# Single-residue variants of a 90-residue minibinder against an Leptonema response regulator receiver protein

The target is the response regulator receiver protein from Leptonema; the sequence may be one domain of it.

Target sequence: MQAKFLICDDQKIRVQEIRQFLGANPKYTIVETFTNGREVADWVKRNPGKADVLILDIIMPVMDGYAAFFEIKQADPKLKVYFVSVENSPPLVKELAAQGAVGFSPKPLDRDKFVEKIKQIVGF

Starting design: QPYSPVQQAFVEEYAEASGELFRQMRNAKSLEEAYAIFRLVPRALYRTFRKYAPQMTEEEQDQVFLALFRALRDRYQAVYNEIKRRLAQQ

Modelled complex:
């Protein structure tokens, strides 16, 4: 069994951190990384079904992650979207879950908690 | 439903902080500069929310926070597009 990941965060350091945390599991593959919501939304439109999970920041230039999430759900309803954000106000977390997000982790990421939640979502 | 006094105080404090930031953003000389200023707006929202949240019910928190979050995103998009059009005319 394999799980294919997309990572979208405007800070390259955060992309590398998430890459490192996911990379500890040889069953996980990083397919592509992005630095804004426009890029990832366009990629998903062109490549539906090519990834299993998107790790997505909220506040980004060009197009924020909340806007990208809605475009992505239309383009690939099966793509699981997991949010990572500096602020995790409960109303926002509840809203994202109600809109179909599979998970949420606050920044700075706790490796063990993040990896545990990803394992629950993909099953390994 | 109309806002409670605590919700209104939250809105007013956030509006003062964010208004100055959006004014600065409109004067940005590039889209990158505009975004650098914009990143401070969600911080102001979350900081102000943490201040007032203990004084609000969960329903009050949800109502006012999500309205302000939607508004900041709409305003960012409007100002971003305004700056983009201005720069394209140069």

Every structure and every binding outcome described here was computed, not measured.

## L66R

Replacing L66 with arginine in the starting design weakened predicted binding, so the starting design remained the best so far. L66 sits on helix 3 of the binder, where its nonpolar side chain packed against target P91 and E95. With R66 the model no longer settled on a trustworthy arrangement of the complex, so no new contacts can be read from it. A likely reason is that a charged side chain is a poor substitute for a greasy one against the proline, even with the acidic E95 nearby.

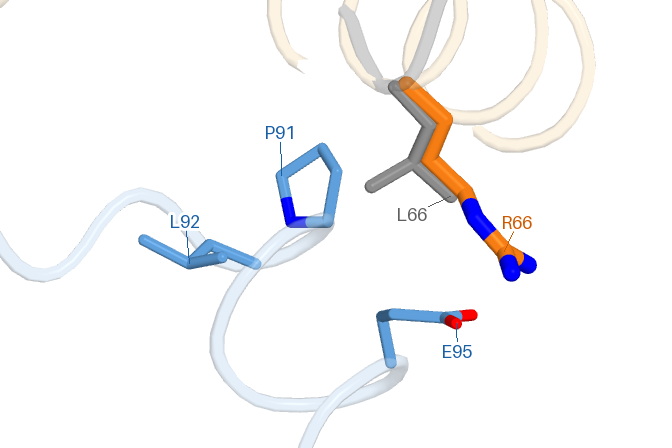
L66R laid onto the earlier design's pose, with the old side chain in gray, the new one in orange, and target P91, L92 and E95 in blue. In every panel, a dashed line is a polar contact in that particular model; only those that persist from model to model count as bonds in the text.

## F49L

The F49L variant, also built on the starting design, was far inferior by the score and was not carried forward. F49 lies on helix 2 of the binder, and its aromatic ring rested on target S89 and P91. Leucine is still nonpolar, but it is smaller and has no ring. The modelled complex lost its reliable placement, which hides whatever L49 might have touched. The size of the drop suggests that this part of the target, a proline beside a small serine, favors a broad aromatic surface over a merely hydrophobic one.

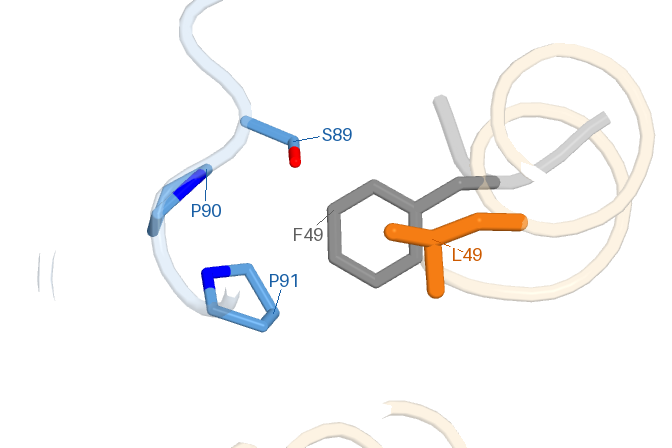
F49L, shown with target S89, P90 and P91.

## A78I

Replacing A78 with isoleucine raised predicted affinity, and A78I became the best design so far. Residue 78 is on helix 3 of the binder, and neither the original alanine nor the new isoleucine made a lasting contact with the target. The replacement exchanged a small nonpolar side chain for a larger one, but the interface contacts do not explain why that helped.

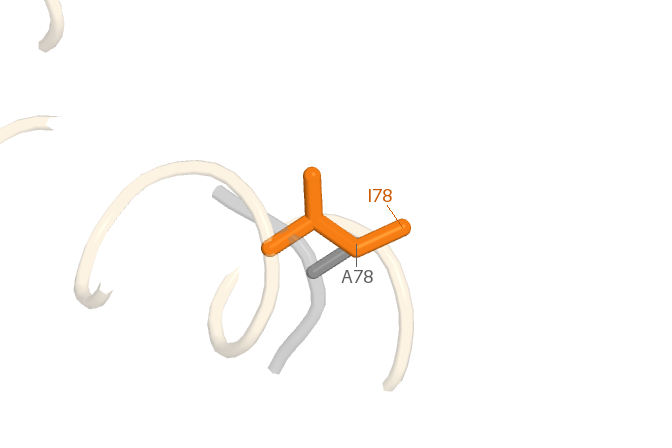
A78I, a position with no target residue close enough to be drawn.

## L31P

On the A78I background, the L31P variant brought a large fall in predicted affinity, and the best design so far was unchanged. L31 is on helix 2 of the binder and had no lasting contact with the target, so no direct interaction was given up. After the replacement the model could not place the complex dependably. Proline fits poorly within a helix because it cannot make the usual backbone hydrogen bond, so the damage probably came through the binder's own shape. Helix 2 also carries F49 and several other interface residues.

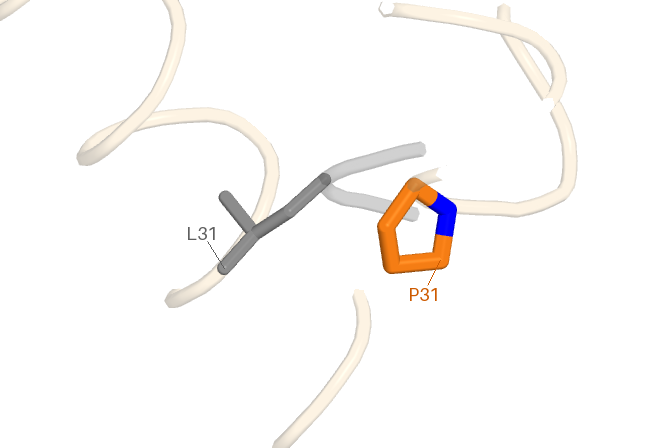
L31P, a position with no target residue close enough to be drawn.

## Y80H

The Y80H variant was inferior by the score to the best design so far, which still carried A78I alone. Y80, on helix 3 of the binder, made only a glancing contact with target V62, and H80 made no lasting one. The larger change was elsewhere: binder Y35 lost its packing on target D10 and I59, along with a side-chain hydrogen bond to the backbone of I59. The weaker prediction may reflect those losses at Y35 more than the slight one at residue 80 itself.

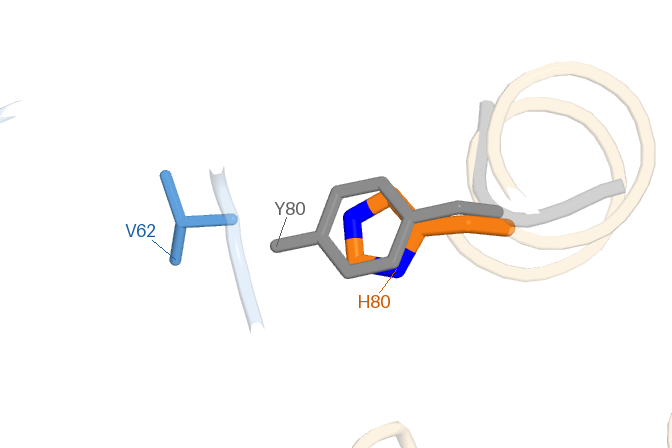
Y80H, shown with target V62.

## Y76E

Predicted binding was far weaker when Y76 was replaced with glutamate, and the variant was set aside. Y76 is on helix 3 of the binder and lightly touched target P61 and V62, two nonpolar loop residues. With E76 the model gave no dependable placement of the complex. Exchanging an aromatic ring for a negative charge beside nonpolar residues is a plausible cause, although so light a contact would not by itself have foretold so large a loss.

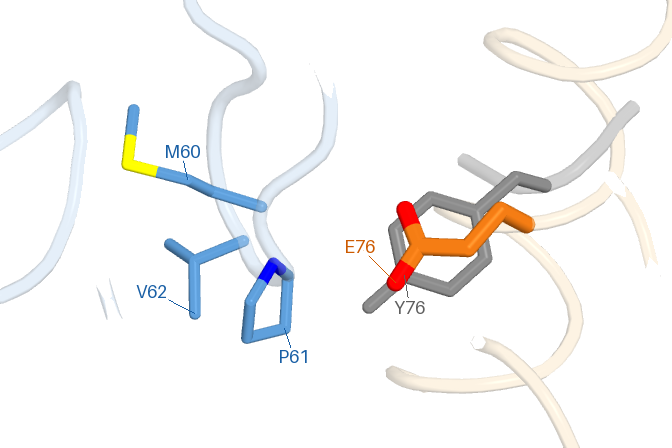
Y76E, shown with target M60, P61 and V62.

## D62E

Replacing D62 with glutamate decreased predicted affinity, and A78I remained the best design so far. D62 sits on helix 3 of the binder and formed a salt bridge with target K94. E62 has the same charge on a side chain one carbon longer; it kept the salt bridge and also packed against K94. On contacts alone the variant looks at least as good, so they do not explain the decline. The result does show that keeping the charge was not enough to keep the predicted affinity.

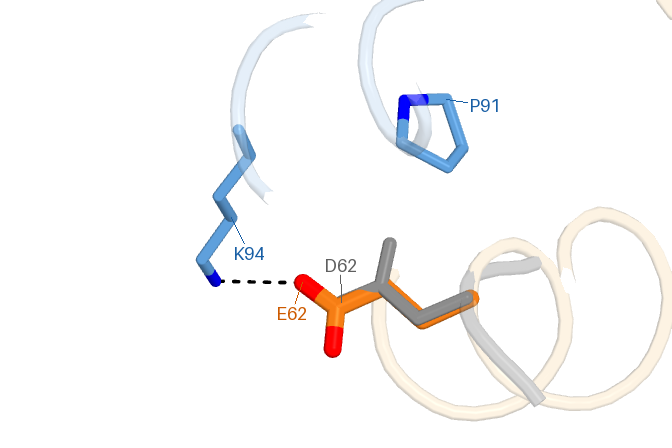
D62E, shown with target P91 and K94.

## E58R

The E58R variant fell far below the best design so far and was not kept. E58, on helix 3 of the binder, lay near target K94 and touched it only lightly. Arginine reverses the charge at this position, and the model then found no reliable arrangement of the complex. Repulsion between two positively charged side chains, R58 and target K94, is the simplest inference.

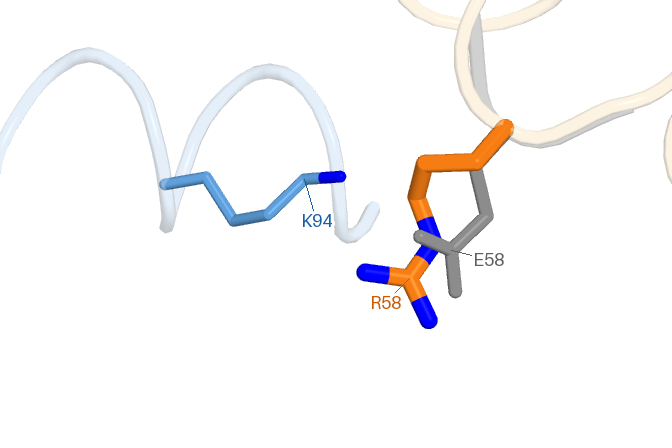
E58R laid onto the earlier design's pose, shown with target K94.

## F38Y

With F38 replaced by tyrosine, predicted binding was stronger, and the variant carrying A78I and F38Y became the best design so far. F38 is on helix 2 of the binder, where it packed against target I59. Y38 kept the aromatic ring and added a polar hydroxyl, yet its modelled contact with I59 was lighter than before. The gain therefore cannot be traced to a better grip on I59, and the contacts offer no other explanation.

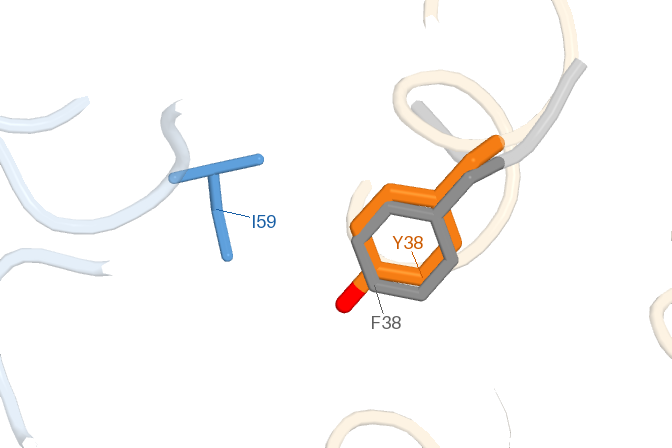
F38Y, shown with target I59.

## Q77V

The Q77V variant left predicted affinity essentially unchanged, and the best design so far was retained. Q77, on helix 3 of the binder, brushed against target V62; V77 made no lasting contact with the target. A shorter, nonpolar side chain might seem suited to a valine neighbor, but the original contact was so slight that its loss apparently mattered little.

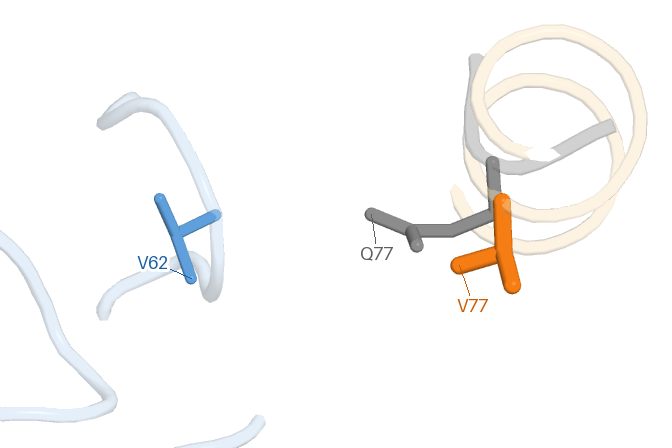
Q77V, shown with target V62.

## Y35F

Replacing Y35 with phenylalanine increased predicted affinity, and the design with A78I, F38Y and Y35F became the best so far. Y35 lies on helix 2 of the binder. Its side chain had hydrogen-bonded to target D10 and to the backbone of target I59, while its ring packed on D10, I59, M60 and P61. F35 gave up both hydrogen bonds but kept all of the packing. Binder R39 also regained a salt bridge with D10, one that the starting design had shown. The likely reading is that the ring matters more than the hydroxyl against this largely nonpolar stretch, with R39 able to meet the charge on D10.

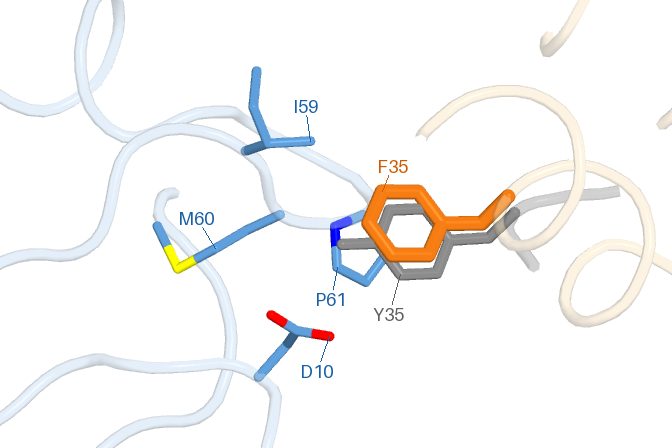
Y35F, shown with target D10, I59, M60 and P61.

## Y46F

The Y46F variant matched the best design so far by the score and did not replace it. Y46 is on helix 2 of the binder and packed against target E87 and S89. F46 packed against the same two residues. Only the hydroxyl was removed, so the ring probably supplies most of what this position contributes.

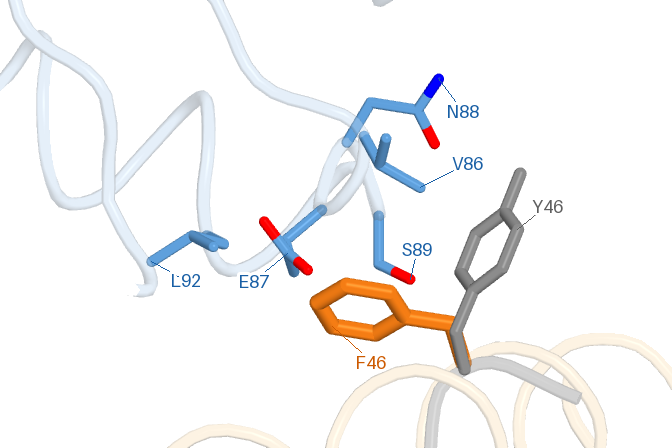
Y46F, shown with target V86, E87, N88, S89 and L92.

## Y80H on the Y35F background

Made again, now with F38Y and Y35F also present, Y80H produced no real change in predicted affinity, and the best design so far stood. As before, the light touch of Y80 on target V62 disappeared with H80. This time binder Y46 lost its packing on target E87, while no contacts were lost at residue 35. Because F35 had no side-chain hydrogen bond to lose, the newer background may have been less sensitive to this replacement, though two residues differed between the backgrounds and neither can be singled out.

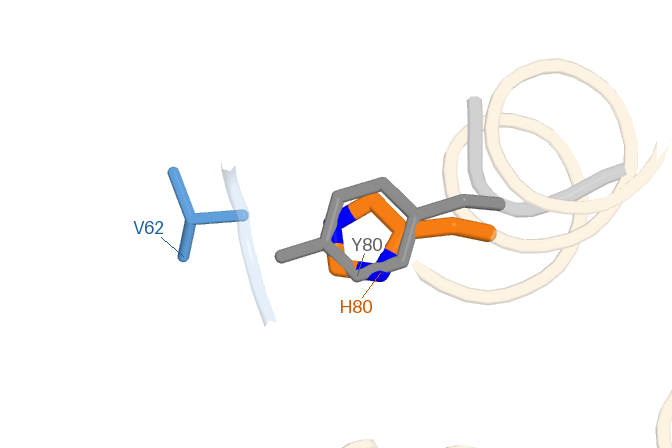
Y80H on the later background, shown with target V62.

## L66V

Predicted affinity fell when L66 was replaced with valine, and the variant was not carried forward. L66 packed against target P91 and E95 from helix 3 of the binder, whereas V66 held no lasting contact with the target. Valine is nonpolar but smaller, so it probably failed to fill the space that leucine had occupied. Together with the weaker L66R result, this suggests that the position needs both nonpolar character and sufficient size.

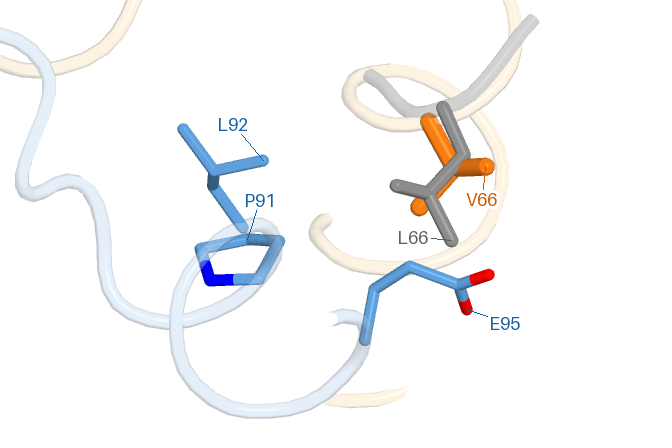
L66V, shown with target P91, L92 and E95.

## F65A

The F65A variant was predicted to bind more weakly than the best design so far, which was kept. F65, on helix 3 of the binder, packed its ring on target S89 and P91. A65 still reached P91 but lost S89. Nearby, binder F49 gained packing on target P90, while Y46 lost its contact with E87. The gain at F49 evidently did not make up for the rest, most likely because alanine offers far less nonpolar surface than phenylalanine.

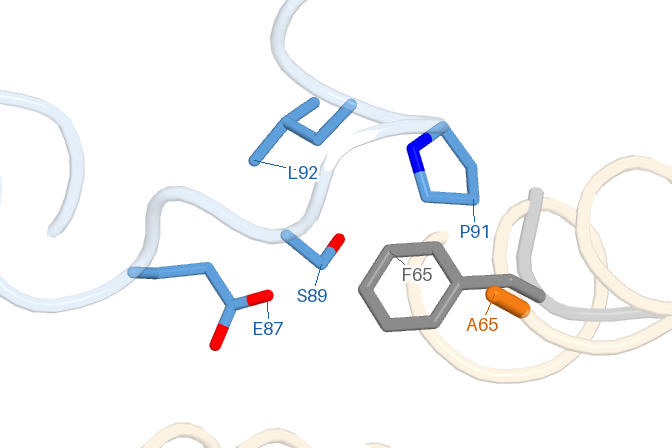
F65A, shown with target E87, S89, P91 and L92.

## E58Y

Replacing E58 with tyrosine gave a predicted affinity about equal to that of the best design so far, which was retained. The light contact between E58 and target K94 was lost, Y58 formed no lasting contact of its own, and binder Y46 lost its packing on E87. A neutral side chain was thus tolerated where arginine had been severely damaging. This fits the inference that position 58 does not need a negative charge but suffers from a positive one near K94.

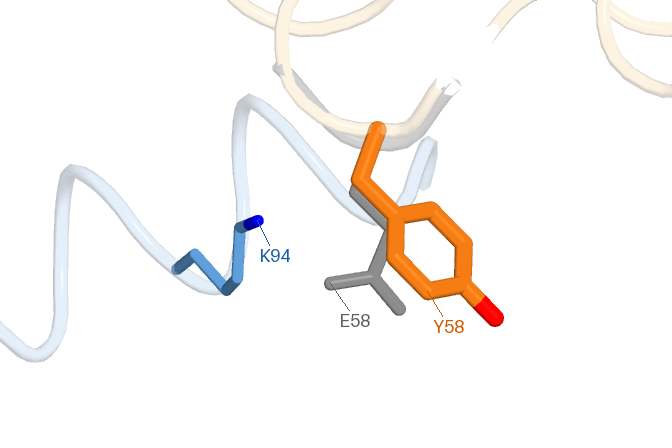
E58Y, shown with target K94.

## R75Q

The R75Q variant was level with the best design so far by the score, and the design was left as it was. R75 is on helix 3 of the binder, and neither arginine nor glutamine made a lasting contact with the target. Removing a positive charge that met no partner there would be expected to matter little.

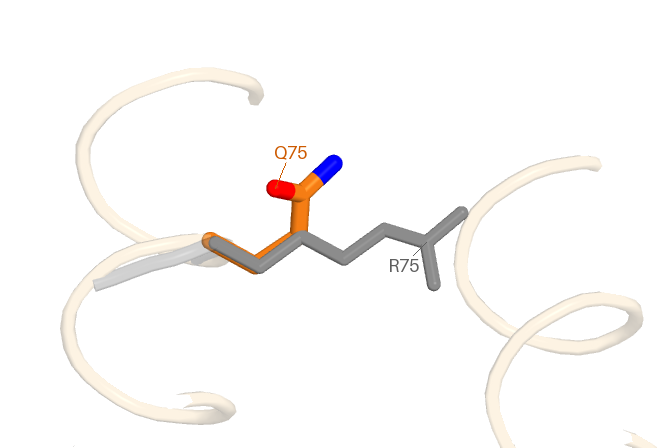
R75Q, a position with no target residue close enough to be drawn.

## Q77M

With Q77 replaced by methionine, predicted affinity again held steady, and the replacement was not adopted. M77 touched target V62 as lightly as Q77 had. Since valine also made no difference here, the position appears tolerant of side chains that differ in size and polarity.

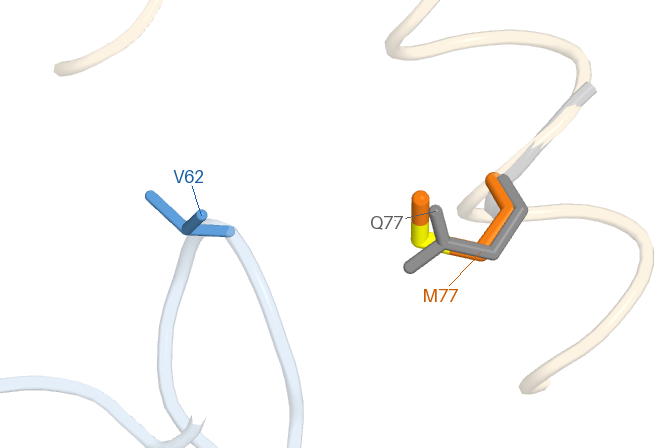
Q77M, shown with target V62.

## The best design

The best design overall combined A78I, F38Y and Y35F, and its predicted binding was far stronger than that of the starting design.

Final design: QPYSPVQQAFVEEYAEASGELFRQMRNAKSLEEAFAIYRLVPRALYRTFRKYAPQMTEEEQDQVFLALFRALRDRYQIVYNEIKRRLAQQ

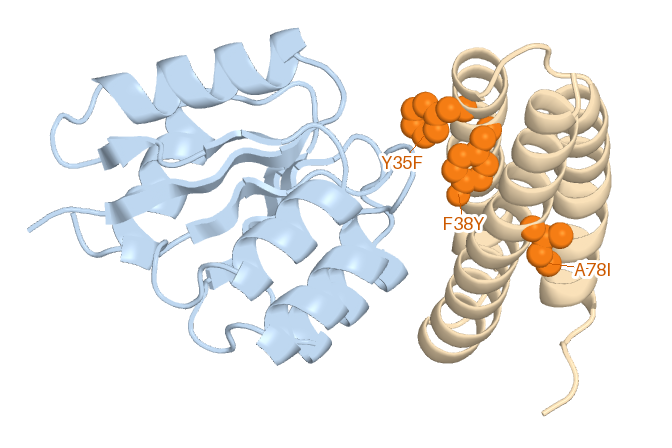
The whole final complex, with the target in pale blue, the binder in pale orange, and the side chains that differ from the start as orange spheres.

## What this target wants from a binder

The predictions favor a largely nonpolar, aromatic surface built from binder helices 2 and 3, with charges placed to match the target's own. Against target I59, M60 and P61, position 35 favored phenylalanine over tyrosine. Position 38 favored tyrosine over phenylalanine, for reasons the contacts do not reveal, so an added or removed hydroxyl has to be judged position by position.

Around target S89 and P91, large nonpolar side chains carried the interface. Position 49 needed its aromatic ring, since leucine was far worse; position 65 needed more bulk than alanine; and position 66 favored leucine over both the smaller valine and the charged arginine. Position 46 accepted either tyrosine or phenylalanine against E87 and S89.

Target K94 favored an acidic partner, with aspartate at position 62 preferred to glutamate. At position 58 a positive charge should be avoided, while glutamate and tyrosine scored alike. In the final model, binder R39 and R73 also formed salt bridges with target D10 and D64, P42 packed on I59, and F69 packed on I59 and L92. No variant changed these four residues, so their importance is only suggested.

Near target P61 and V62, a negative charge at position 76 is best avoided. Position 77 was permissive, and histidine at position 80 was costly on one background but neutral on another. Away from the interface, proline within helix 2 should be avoided, and A78I shows that a residue with no target contact can still improve the prediction.